Biochemist: The target is an R3H domain-containing protein from the Patescibacteria group.

Target sequence: MNPETLQTIEKLTQELLAQLQATSTIKVAENDGAVLVTIDTAEPGMLIGRHGRSLEAIQILLGQMAYKKLGSWTRVVVTVGDYRERRAQQLVEMAQTAAQRVVETHEPVEFMDLTPAERREIHMALSDHPQVASVSEGEGRDRKLVVKLKA

Starting binder: SEEEEGFSPSEIFEMAVASGDDSPANKALQRRILRFAAARLIRVGVKRFEFFSVEELAELAQKITDLVQ

Predicted structure:
């Protein structure tokens, strides 16, 4: 990836965070064809928001800013500290715990208030499980993920 | 299963831009997602500026909006 692309995204990130008056340091690196922006701040929860939705908004806006500046789309992924890694591990653990409980009790386990990406993580974690399946039901904010015994 | 979950706002935005589709509907979708994201970040700023003047909050809102123009 062009080093000037990374430098441009770093500068745009600094400008966006300055508008939020968020004292932070940032690291920008190429990762798997995308630009990974890692933000280190004293107030990580403020930038992450409920279910990571503020972080997602930062990512959307930064991607658009970069697109306008560079003239072509570059995939930008934004995280604060190790939030994404920790959340992914949490979701795997939730899936494994749910699967064990379903096998032991024969009763379904439901997860509410997950984002589409989070539900995909759980589906992926259970895709090879020999005894349980995961199915999402409902729409929008009422959508839930159900872990249950395979038929 | 994971394919049936649909997509997050950031994924929808990326797909809409990457498609190269210049239709009014696709552009309207992009703008709607951008306005939603901008509104969310302005709310983040409001929580940090709880005791600041209305004028300062309005300036923040304008600056965030300008960053995506």
């Amino acid at each position: 990836m062009n080093p000037e692309t990374l430098q441009t995204i770093e500068k745009l990130t600094q400008e966006l965070l300055a508008q939020l008056q968020a004292t932070s340091t940032i690291k920008v690196a190429e990762n798997d064809g995308a630009v990974l922006v890692t933000i280190d701040t004293a107030e990580p929860g403020m930038l992450i928001g409920r279910h990571g939705r503020s972080l997602e908004a930062i990512q959307i806006l930064l991607g658009q800013m970069a697109y306008k500046k560079l003239g072509s789309w570059t995939r930008v992924v934004v995280t604060v500290g190790d939030y994404r890694e920790r959340r992914a591990q949490q979701l795997v653990e939730m899936a494994q715990t749910a699967a064990q409980r379903v096998v032991e009790t024969h009763e379904p386990v439901e997860f509410m208030d997950l984002t589409p990406a989070e539900r995909r993580e759980i589906h992926m974690a259970l895709s090879d499980h020999p005894q349980v399946a995961s199915v999402s039901e409902g729409e929008g904010r009422d959508r839930k993920l159900v872990v249950k015994l395979k038929a | 299963s994971e394919e049936e979950e649909g997509f997050s706002p950031s994924e929808i935005f990326e797909m809409a831009v990457a498609s190269g589709d210049d239709s009014p509907a696709n552009k309207a979708l992009q703008r709607r997602i951008l306005r939603f994201a901008a509104a969310r970040l302005i709310r983040v700023g409001v929580k940090r500026f709880e005791f600041f003047s209305v004028e300062e909050l309005a300036e923040l809102a304008q600056k965030i909006t300008d960053l995506v123009q």

Structural biologist: Every structure and binding change discussed here is a model's prediction, not a measurement.

Biochemist: What does L67E do to the binder?

Structural biologist: It is predicted to diminish binding sharply. Leucine rests against the target's M65, while glutamate gives up that contact and only grazes the target's K68. A charged group is probably a poor partner for the nonpolar methionine. The starting design remains the incumbent.

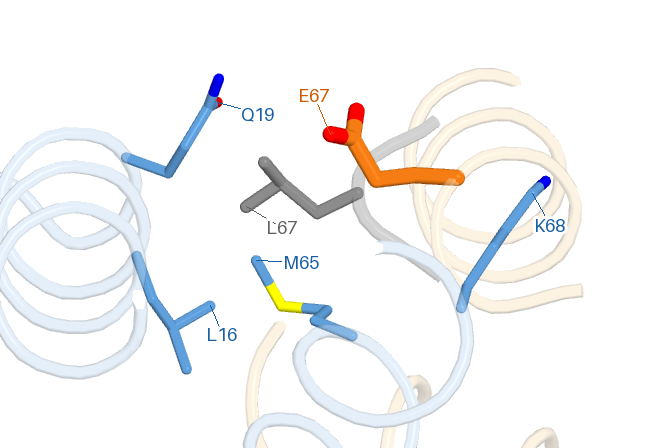
L67E near the target's L16, Q19, M65 and K68, with the old side chain gray, the new one orange and target residues blue. Each close-up shows one of several predicted models, with close polar atoms joined by dashes; some don't hold up in repeat predictions, and the text doesn't count them.

Biochemist: And A61F, also in helix 3?

Structural biologist: Predicted binding is essentially unchanged. Neither side chain makes a lasting contact with the target. The binder's R48 and V68 pick up contacts, but with no net benefit, so alanine stays.

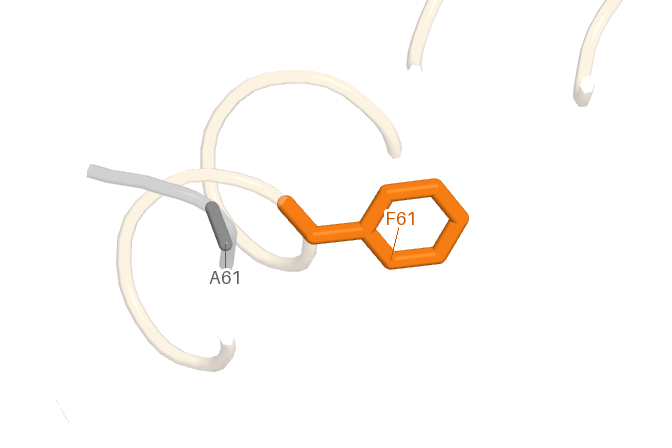
A61F, with no target residue near enough to draw.

Biochemist: What about R40W in helix 2?

Structural biologist: That swap is predicted to destabilize the complex severely. Arginine lies along the target's R53, S54 and A57, and with tryptophan the binder has no reliably modelled position. A broad, rigid ring may not fit where a flexible chain does.

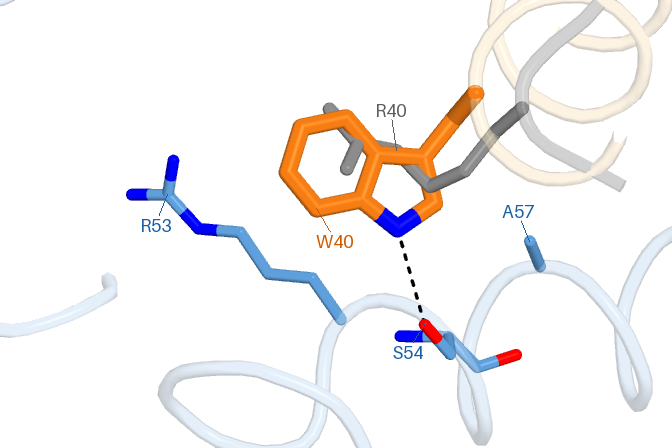
R40W beside the target's R53, S54 and A57.

Biochemist: How does E11R fare in helix 1?

Structural biologist: It is predicted to diminish binding. Glutamate forms a salt bridge with the target's R120. Arginine loses it and brings positive charge near the target's R75. Despite some new contacts elsewhere, the binder's opening loop also loses backbone hydrogen bonds to R120 and R143. E11 is kept.

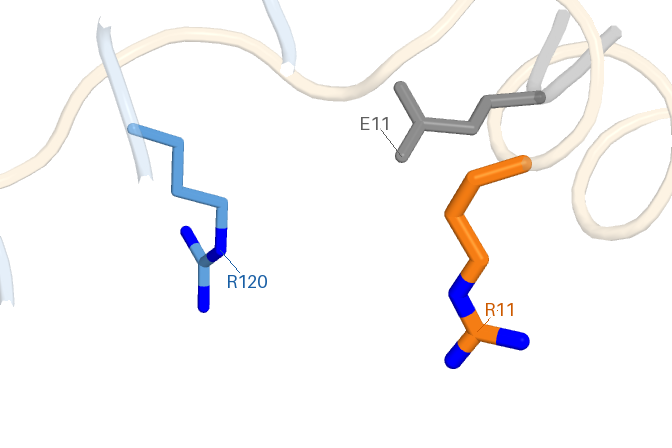
E11R with the target's R120.

Biochemist: Back at position 40, what does R40F give?

Structural biologist: A predicted destabilization of the complex, though milder than with tryptophan. Phenylalanine still touches the target's R53 and A57 but loses S54. Both aromatics trail arginine, which suggests that this partly polar surface prefers a long, flexible side chain.

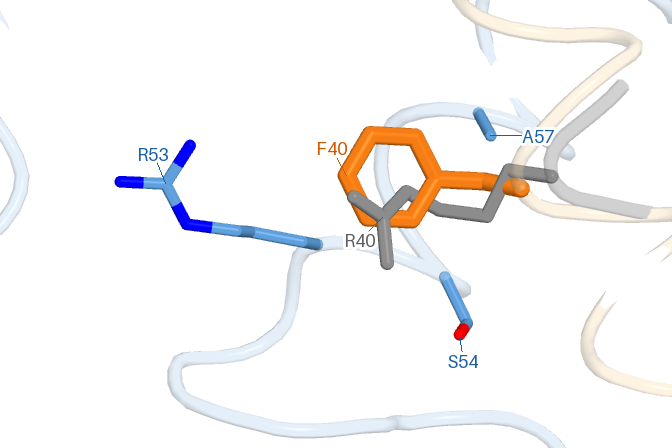
R40F beside the target's R53, S54 and A57.

Biochemist: And E11D?

Structural biologist: This is predicted to diminish binding. Aspartate keeps the charge but is one carbon shorter, and the salt bridge to the target's R120 disappears, along with some contacts from the opening loop. Taken with E11R, this implies that the position needs both negative charge and reach.

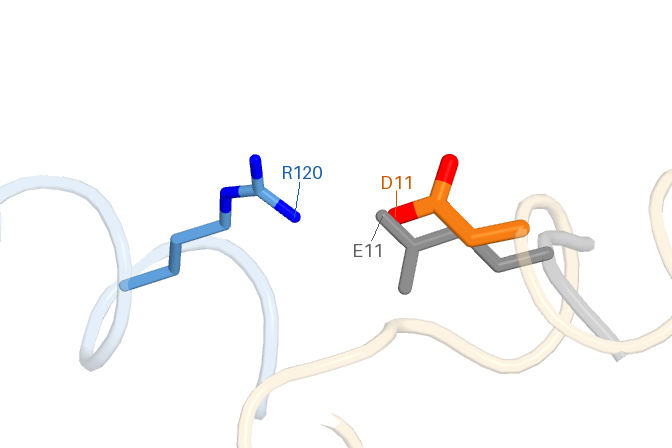
E11D with the target's R120.

Biochemist: What happens with L60F in helix 3?

Structural biologist: The swap is predicted to boost binding. Leucine touches the target's Q19, and phenylalanine keeps that contact while extending to L20. The larger ring plausibly covers more nonpolar surface on that target helix. This variant becomes the incumbent.

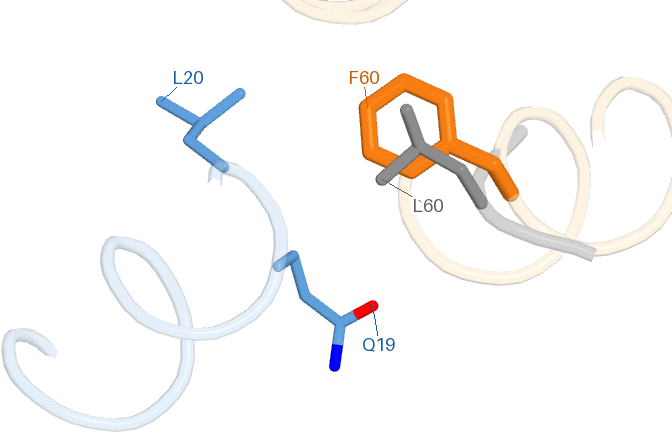
L60F against the target's Q19 and L20.

Biochemist: With F60 in place, what does S53K do?

Structural biologist: It is predicted to leave binding about where it is. Neither serine nor lysine at this loop position engages the target steadily, so the added charge has no evident partner. The binder's F60 slips off the target's Q19 at no clear cost. Serine is retained.

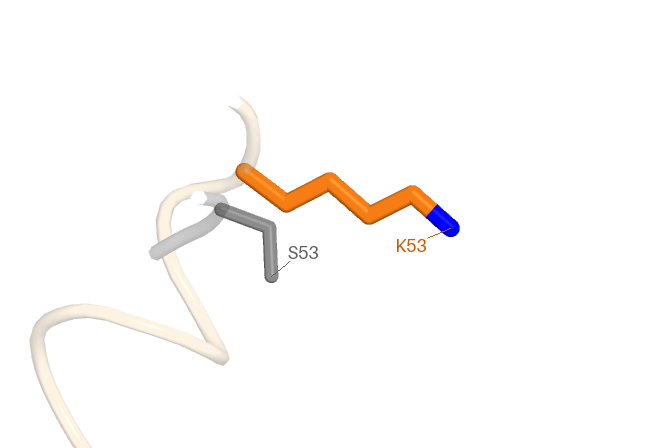
S53K, with no target residue within drawing range.

Biochemist: How about L41E/R48Q together?

Structural biologist: The pair is predicted to destabilize the complex drastically, and no dependable binding arrangement emerges. In the incumbent, L41 nestles among the target's L16, L20, I58 and L61. R48 forms a salt bridge with the target's E43, touches M46 and hydrogen-bonds to the backbone of L20 and Q21. Burying a carboxylate is generally costly, and glutamine cannot form a salt bridge, so either swap could be responsible.

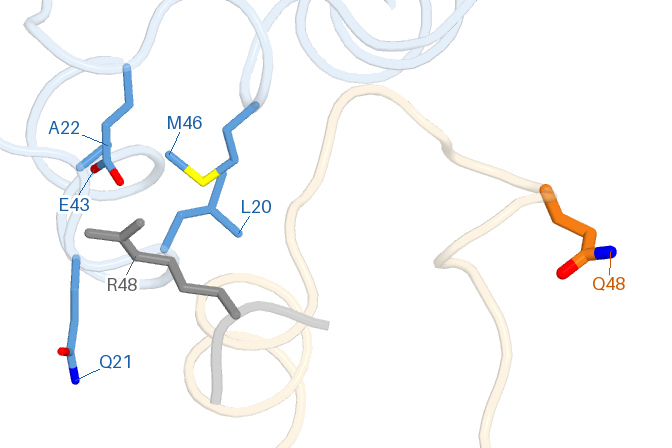
R48Q, with the variant laid onto the earlier design's pose, near the target's L20, Q21, E43 and M46.

Biochemist: And V17A/I64V?

Structural biologist: Together they are predicted to diminish binding. Alanine at 17 keeps valine's contact with the target's W73 but loses Y67, and valine at 64 no longer reaches the target's Q19. The binder's L41 also loses touch with L16. Shorter side chains probably leave looser packing, though the two effects cannot be separated. Neither swap is kept.

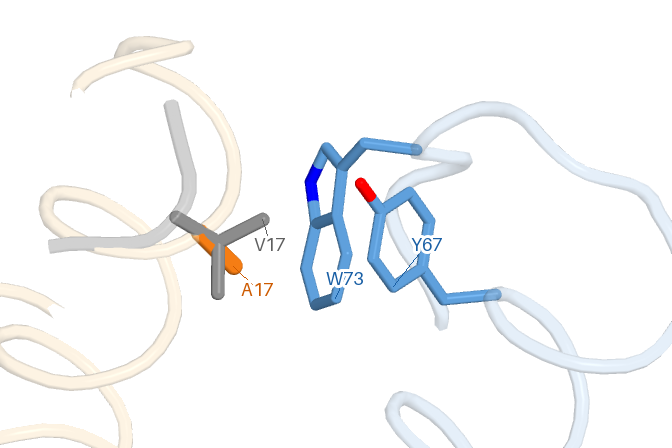
V17A next to the target's Y67 and W73.

Biochemist: What comes of E4S/L41F?

Structural biologist: This combination is predicted to stabilize the complex, and it becomes the incumbent. Position 4 only brushes the target's R143, before and after. F41 keeps the target's L16, L20, I58 and L61 and adds Q19. The binder's V44 and R48 now press against L20 as F60 lets go of it, and L67 gains Q19. A better-filled hydrophobic pocket is a plausible reason, but neither swap is tested alone.

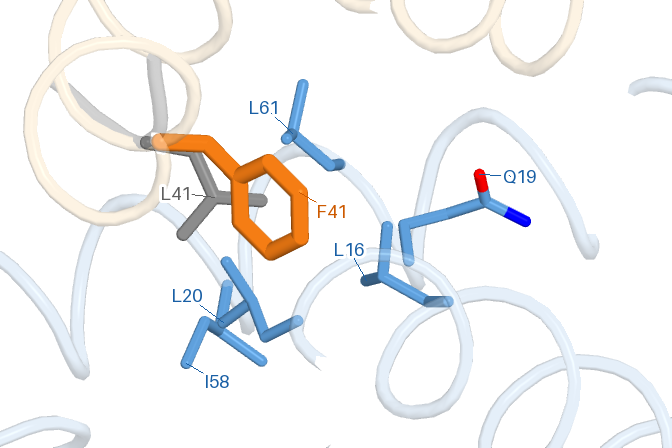
L41F among the target's L16, Q19, L20, I58 and L61.

Biochemist: What about A38D, a turn away along helix 2?

Structural biologist: It is predicted to diminish binding greatly. Alanine makes only glancing contact with the target's L61, yet with aspartate the binder cannot be placed with any confidence. I infer that a larger, charged side chain is unwelcome beside this hydrophobic patch, or that it disturbs the helix. A38 stays.

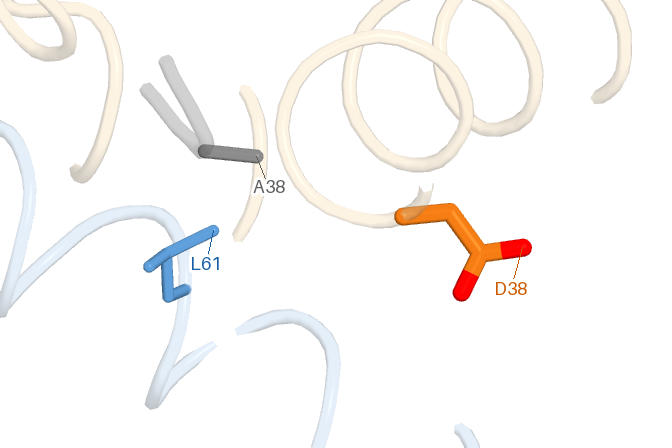
A38D, with the variant laid onto the earlier design's pose, near the target's L61.

Biochemist: How does A18E/I64F turn out?

Structural biologist: The pair is predicted to destabilize the complex. Where alanine hardly meets the target's W73, E18 lies against it, hydrogen-bonds to it and forms a salt bridge with R75. F64 trades the target's Q19 for L16 and L61, while the binder's L67 loses Q19 and V68 loses L61. Those losses may matter, but the contacts do not clearly explain the result or single out either swap. The incumbent stands.

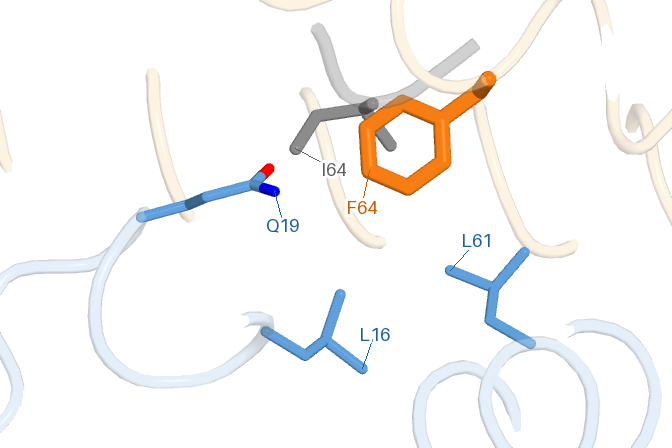
I64F near the target's L16, Q19 and L61.

Biochemist: And F7Y in the opening loop?

Structural biologist: No appreciable change in binding is predicted. Either ring just skims the target's P116 and R120, and the added hydroxyl finds no steady partner on the target. Phenylalanine remains.

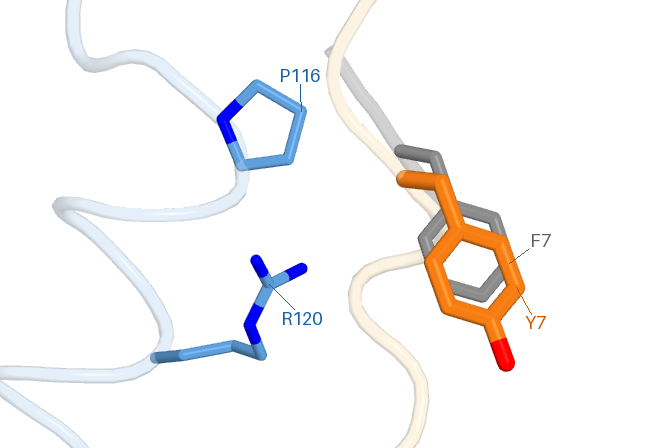
F7Y near the target's P116 and R120.

Biochemist: What does its neighbour give, with S8D?

Structural biologist: A predicted boost to binding. Serine hydrogen-bonds to the target's E56. Aspartate gives that up and sits close to E56's like charge, but it contacts P116 and hydrogen-bonds to the backbone of A117. Those residues begin a target helix, where free backbone NH groups tend to welcome a carboxylate, and that may outweigh the repulsion. D8 is carried into the incumbent.

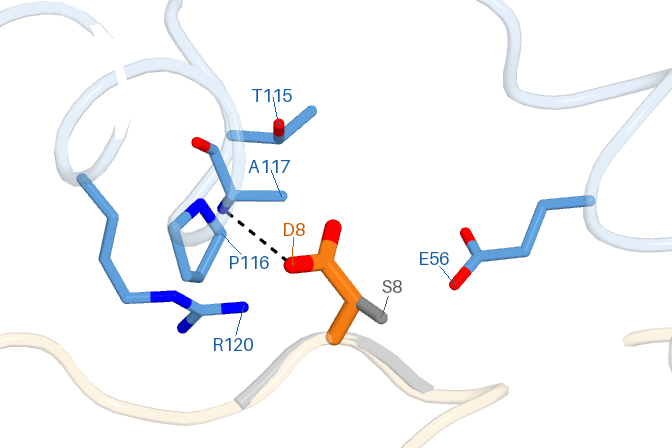
S8D with the target's E56, T115, P116, A117 and R120.

Biochemist: How about E2T?

Structural biologist: Predicted binding holds roughly level. Glutamate lies against the target's R120, H123 and M124, and threonine keeps all but H123. Neither that contact nor the charge seems to matter much here. E2 stays.

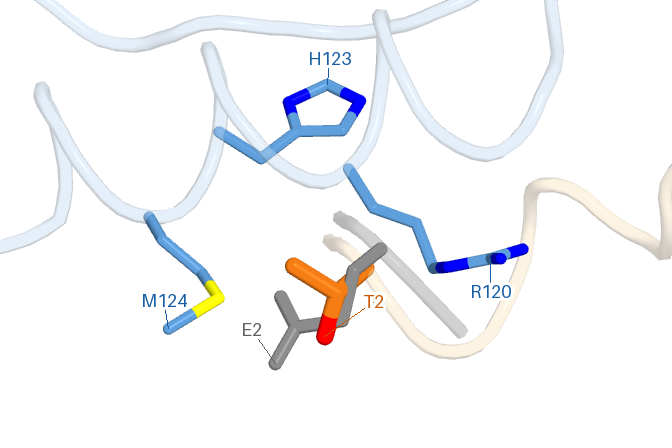
E2T beside the target's R120, H123 and M124.

Biochemist: And F13I/F41K?

Structural biologist: These are predicted to destabilize the complex profoundly, leaving no trustworthy model of how the binder sits. In the incumbent, F13 rests on the target's I60, Q64 and W73, and F41 fills the pocket around L20 and L61. Isoleucine removes an aromatic face, and lysine would put a charge among nonpolar residues. The latter echoes L41E/R48Q, but both trials include another swap, so position 41 cannot take all the blame.

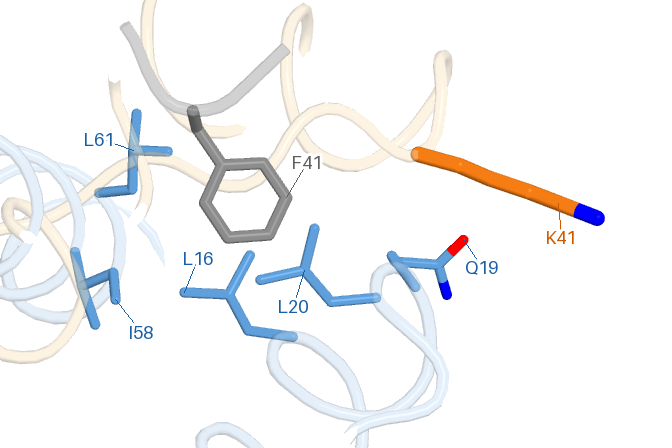
F41K, with the variant laid onto the earlier design's pose, among the target's L16, Q19, L20, I58 and L61.

Biochemist: Which design is best overall?

Structural biologist: The one carrying E4S/S8D/L41F/L60F. It is predicted to bind far better than the starting design, and its interface is modelled with confidence.

Final binder: SEESEGFDPSEIFEMAVASGDDSPANKALQRRILRFAAARFIRVGVKRFEFFSVEELAEFAQKITDLVQ

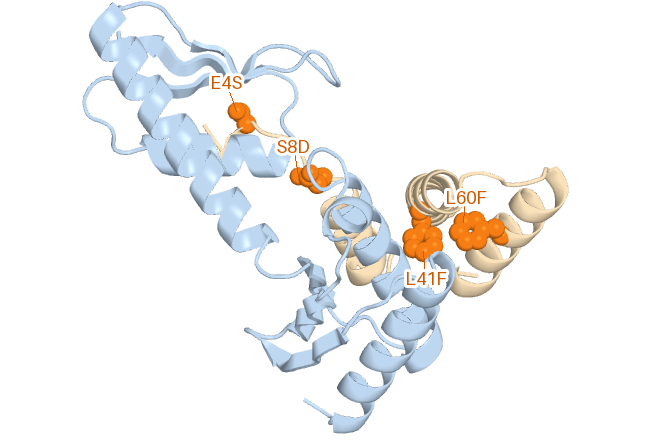
The whole final complex, with the target pale blue, the binder pale orange and the side chains that differ from the start as orange spheres.

Biochemist: So what does this target want from a binder?

Structural biologist: The predictions favor nonpolar side chains over the patch formed by the target's L16, L20, I58, L61 and M65. The binder supplies phenylalanine at 41, with F60, I64 and L67 nearby along the target's Q19 and a small alanine at 38. The binder's F13 and V17 cover the region of the target's I60, Y67 and W73, though their contributions are never isolated.

Around that core, the predictions favor polar groups with the right reach. On the binder, that means glutamate at 11 for the target's R120, aspartate at 8 for the backbone of A117, and flexible arginine at 40 along R53 and S54. The binder's E5 and E14 also pair with target arginines, and R48 with the target's E43. Binder positions 2, 7, 53 and 61 tolerate the swaps tried.

The things to avoid are acidic residues at 38 or 67, probably any charge at 41, aromatic rings at 40, a shortened or positive side chain at 11, and trimming 17 and 64 together.